# A nanobody along the edge of an OmpA-like domain

The surface this nanobody covers is mostly an exposed β-strand at the start of the target domain, flanked by a helix and nearby loops. The strand offers backbone hydrogen bonds and a mix of acidic and hydrophobic side chains. It belongs to the OmpA-like domain of outer membrane protein class 4 from Neisseria meningitidis serogroup A / serotype 4A.

Target sequence: YVDETISLSAKTLFGFDKDSLRAEAQDNLKVLAQRLGQTNIQSVRVEGHTDFMGSDKYNQALSERRAYVVANNLVSNGVPVSRISAVGLGESQAQMTQVCEAEVAKLGAKVSKAKKREALIACIEPDRRVDVKIRSIV

Starting nanobody: EVQLVESGGGLVQPGRSLTLSCAASGFTSGPKEMGWYRQAPGKQRELVAAIIDGKPRYADSVKGRFTISRDNAKNSIYLQMNSLRPEDTALYYCAALFWNPFYNTTYWGQGTQVTVSS

Computed backbone of the complex, before any changes:
């Protein structure tokens, strides 16, 4: 088999309401679903992820809603419901925290705490994502 | 279709060496990046070494002990692991990375087990 991870940033997928798909994202997910329909799919796992900021409960709930929205779009476009699952992982697999905290620390004392926080939020953006993990039979 | 096949794992004593190999096939064009990741039981998969823009990058825990190389003609990468330690015990995955404006794609091999114990 072949394992594939498709990583889609939350910024690209969702609008201001945080869990509704942008029109462009719906179009691109339709193309992804069509490609998946041309392969021998064993399983598709949709994982929602957040950065480390905010409460665990808020992040868990948001990540679950985001995973569901993406999974439902893929099912609507032909991915078999029997082979797809969705889960929210909150911030539990955030990967950018240490790297970005180190980079912000390099900004020095002249940069305000508010500016350092803004830089941190921008730097950890890659943790705000949905991963689509696909196993295909070759 | 796309395939990544790892080999070279095994059980070894601390201080010994292993070489991992990964062959990639089924791509119409070569991947942007290739690398090695590892995952110990109960832990997140972590980067070990990658070749980015033709330059090797390493996790701090393996610098000086591990060496990654890539044969672009064969779409293959290798990981020379010297001075192995018990904490290097993990399932080692080959990865090939592609990206486009909408999303990033990572293809994974099945993994090759490396176990370092007395």

Every gain, loss and unchanged result described here is a computational estimate, as are the structures. Each candidate is compared with the template, meaning the best design so far. Numbering runs sequentially along each chain, without an antibody scheme.

At the outset, the nanobody's third binding loop, CDR3, and the framework just after it lie alongside the strand. Binder N104, T106 and W108 pair backbone to backbone with target S7, T5 and D3, respectively.

## CDR3 along the target strand

The first candidate, N104H+Y107N, is predicted to destabilize the complex. Histidine keeps the backbone bond to target S7 and also rests against that residue. At binder position 107, a ring lying against target E4 gives way to a short amide that only grazes the strand. Either substitution could be responsible.

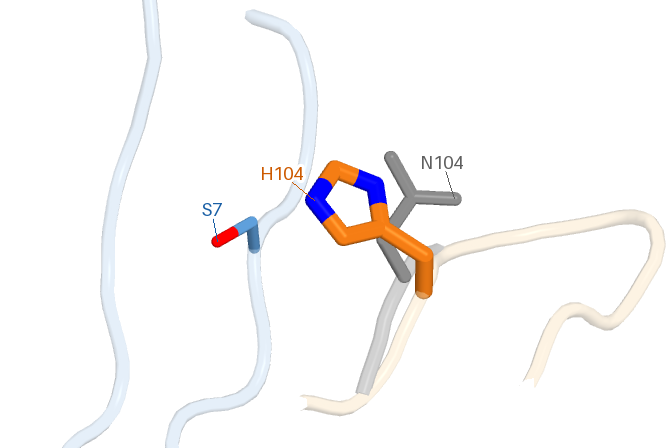
N104H beside target S7, with the old side chain in gray, the new one in orange and the target in blue. The close-ups each come from a single predicted structure, whose polar contacts are dashed; some don't hold up in repeat predictions, and the text doesn't count them.

With N104E, the prediction is also a less stable complex. The backbone bond to target S7 survives, while contacts elsewhere shift both ways, including lost packing between binder W108 and target D3. An added negative charge may be unwelcome along an already acidic strand.

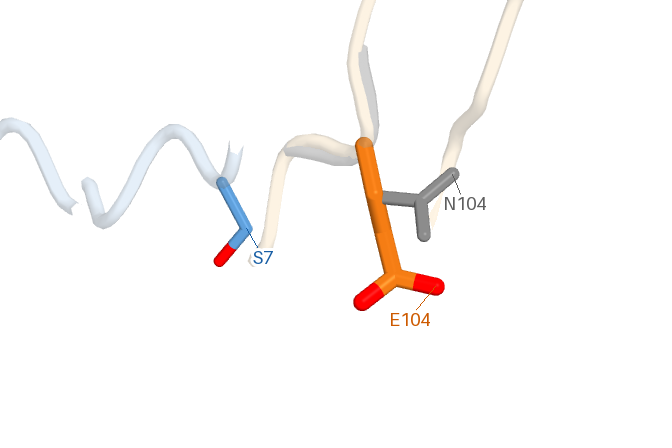
N104E opposite target S7.

F102L+N104V is predicted to weaken the complex. Leucine touches target N28 as phenylalanine does, valine retains the backbone bond to target S7, and binder Y107 gains a hydrogen bond to target E4. These contacts do not explain the loss, and the two substitutions cannot be judged separately.

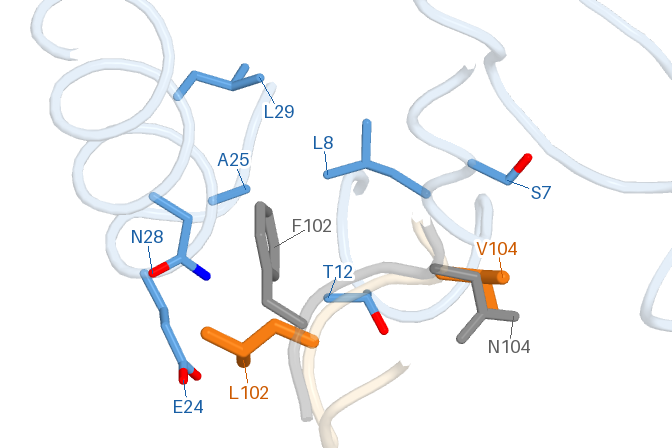
F102L+N104V with target S7, L8, T12, E24, A25, N28 and L29.

L97G leaves predicted stability about the same. Neither leucine nor glycine makes a lasting target contact from this early CDR3 position, which may be why the side chain seems dispensable. The starting design remains the template.

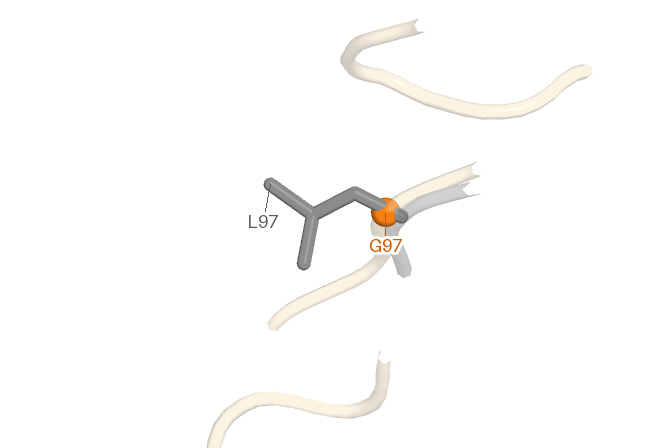
L97G, with no target residue near enough to show.

T105S is predicted to stabilize the complex and becomes the new template. Threonine sits against target E4 and I6, whereas serine forms a hydrogen bond to E4. Binder F102 also picks up target L13 and L29, and binder Y107 reaches target V2. Dropping the methyl group while keeping the hydroxyl plausibly lets the loop settle more comfortably against the strand.

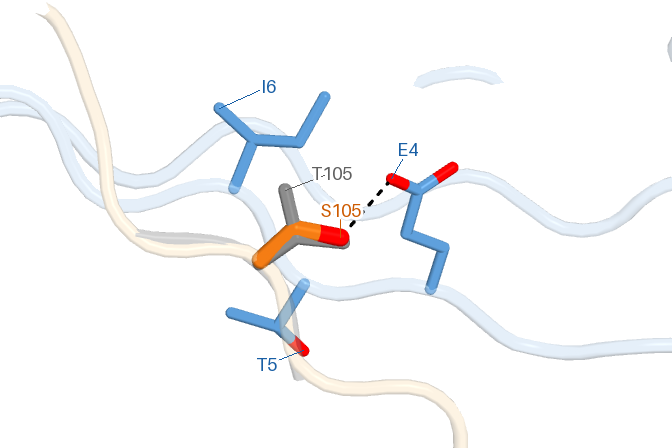
T105S alongside target E4, T5 and I6.

## Between the strand and the helix

For F102Y, the computed stability hardly moves. In the template, phenylalanine nestles among target L8, T12, L13, A25, N28 and L29. The more polar tyrosine instead meets target N28 and V31, with a backbone hydrogen bond to N28. Binder Y103 gains a hydrogen bond to target R35 as binder Y107 loses one, and the backbone pairing with target S7 disappears. Gains and losses seem to cancel, and the template keeps F102.

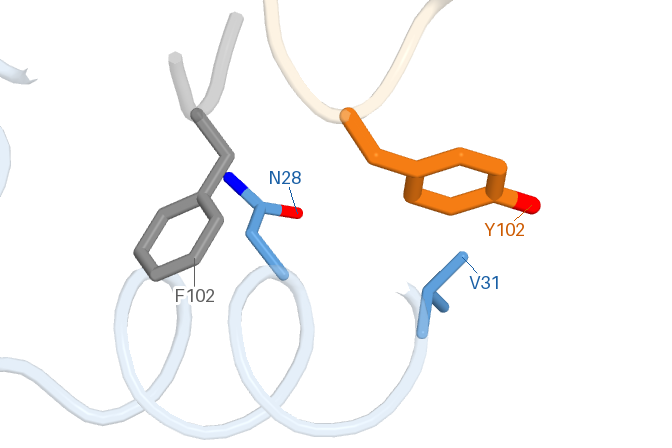
F102Y near target N28 and V31, with the old binder overlaid on the new pose.

S105W is predicted to destabilize the complex severely. Serine's hydroxyl bonds to target E4, but with tryptophan the binder cannot be placed reliably, so its new contacts are unknown. A bulky indole probably has no room this close to the strand.

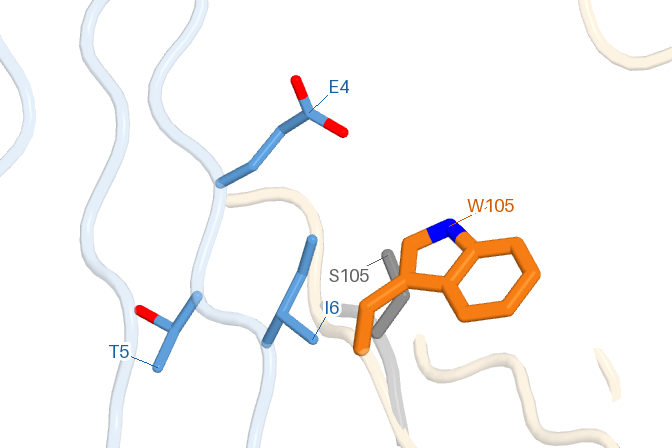
S105W with target E4, T5 and I6.

## The outlying loops and the middle of CDR3

I52R, in CDR2, is predicted to stabilize the complex and is carried forward. Neither isoleucine nor arginine holds a consistent contact with the target, so the contacts leave this gain unexplained.

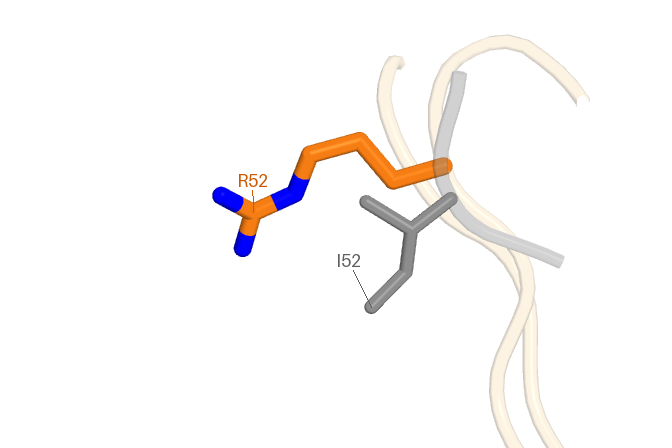
I52R, with no target residue within drawing range.

Predicted stability falls with Y103H. Histidine still lies against target I6 and L8, but neighboring binder F102 loses target L8, T12 and A25 while gaining E24. The smaller, more polar ring may cover this hydrophobic patch less well and offer its neighbor less support. The template retains Y103.

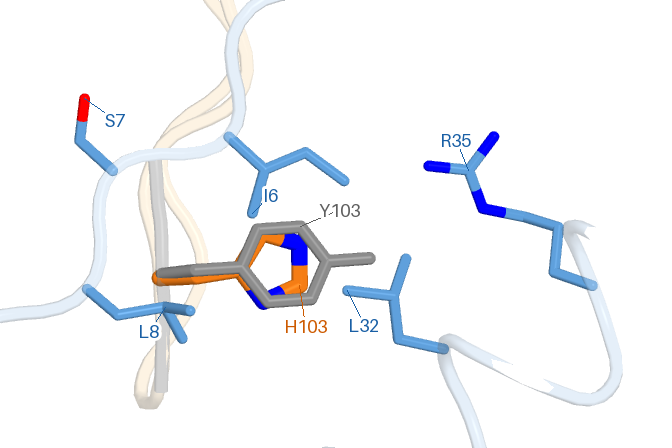
Y103H among target I6, S7, L8, L32 and R35.

S29I+N104K is predicted to stabilize the complex slightly, and both substitutions enter the template. Binder position 29, in CDR1, has no persistent target contact before or after. Lysine preserves the backbone bond to target S7 and adds packing against it. A positive charge might suit the acidic strand, consistent with the result for N104E, but the gain belongs to the pair.

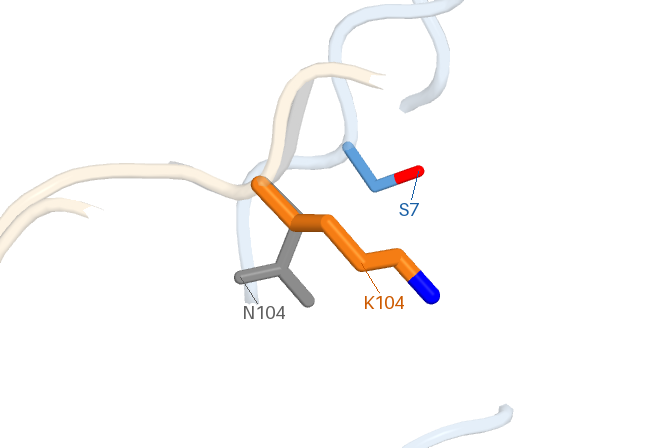
N104K next to target S7.

## The base of CDR3 and its surroundings

T106H is predicted to have little effect on stability and is not adopted. Histidine makes the same backbone bond to target T5 as threonine. Elsewhere, binder S105 and W108 gain packing against target E4, while binder E1 and K104 lose theirs against target V138 and S7, respectively.

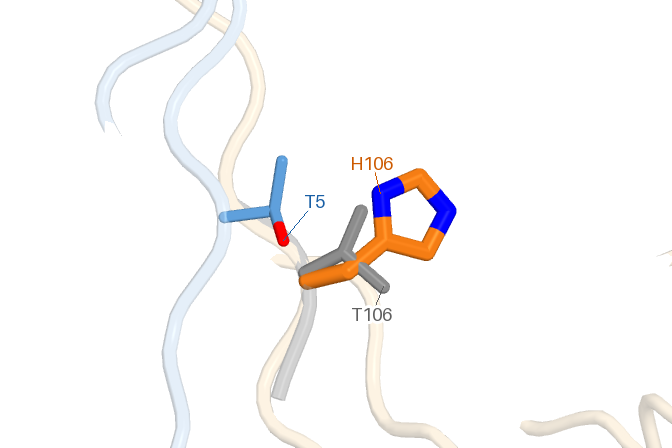
T106H across from target T5.

The candidate G30S+L97S comes out roughly neutral for predicted stability, leaving the template unchanged. Neither binder position engages the target steadily, with either its old or its new residue. As with L97G, removing the leucine appears to cost little.

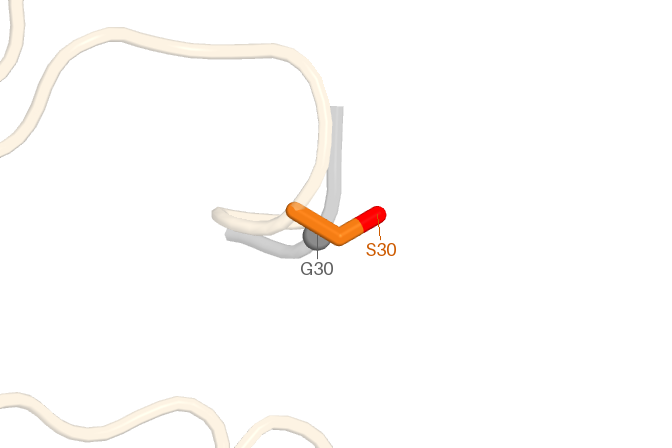
G30S, with no target residue close enough to draw.

On its own, Y107N is predicted to destabilize the complex. The template's tyrosine lies against target V2 and E4 and hydrogen-bonds to E4, while asparagine merely brushes target V2, D3 and E4. It probably lacks the reach and surface to do either job. This suggests that Y107N also contributes to the first candidate's loss.

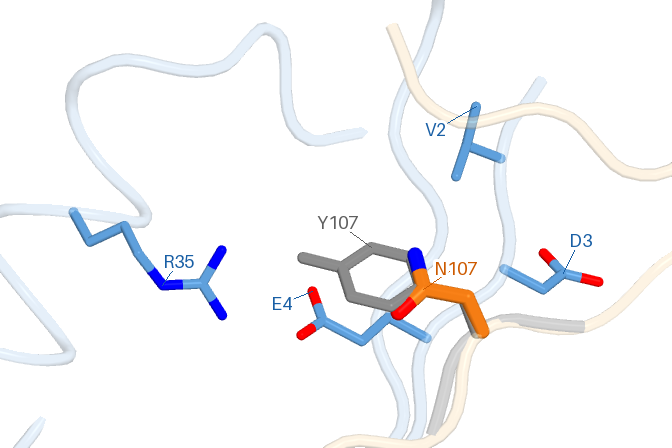
Y107N with target V2, D3, E4 and R35.

T106I lowers the predicted stability, so threonine stays. The backbone bond to target T5 persists, binder W108 gains contact with target E4, and binder K104 loses its packing against target S7. Those shifts also accompany the neutral T106H, so they do not explain the drop. The position may prefer a polar side chain, which both threonine and histidine provide.

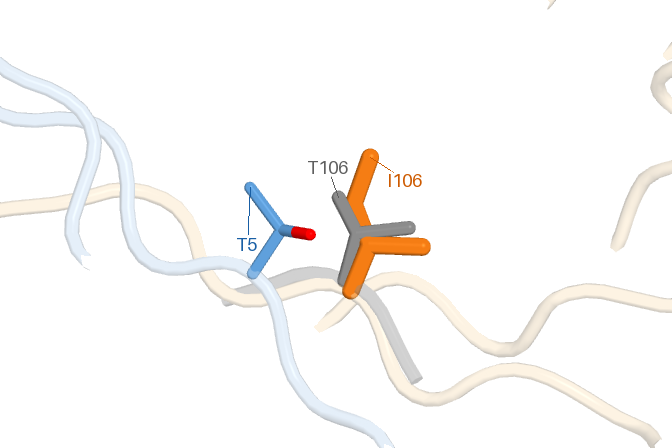
T106I facing target T5.

## The whole interface

The best design carries S29I+I52R+N104K+T105S. It is predicted to form a far more stable complex than the starting nanobody, and its interface is modelled with confidence.

Final nanobody: EVQLVESGGGLVQPGRSLTLSCAASGFTIGPKEMGWYRQAPGKQRELVAAIRDGKPRYADSVKGRFTISRDNAKNSIYLQMNSLRPEDTALYYCAALFWNPFYKSTYWGQGTQVTVSS

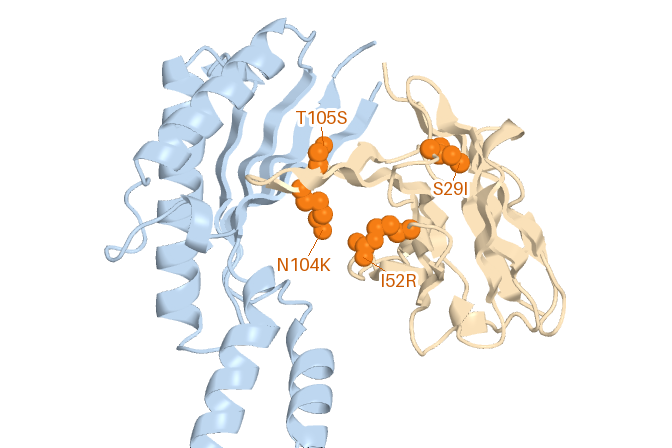
The final complex, with the target in pale blue, the binder in pale orange and side chains that differ from the start as orange spheres.

The predictions favor a binder that pairs its backbone at positions 104, 106 and 108 with target S7, T5 and D3. Framework contacts extend the interface, with binder Q44 meeting the target loop at S92, Q93 and Q95, and binder E1 touching target V138.

Along CDR3, they favor a large aromatic residue at 102 by target N28, tyrosine at 103 over target I6 and L8, and tyrosine at 107 against target V2 and E4. Binder position 105 does best with a small serine that bonds to target E4, while 106 accepts threonine or histidine. Arginine at binder position 52 helps without an evident contact, and lysine at 104 is mildly favored together with isoleucine at 29.

In the binder, the predictions argue against bulk at 105, glutamate at 104, isoleucine at 106, and trading the tyrosines at 103 and 107 for smaller polar residues.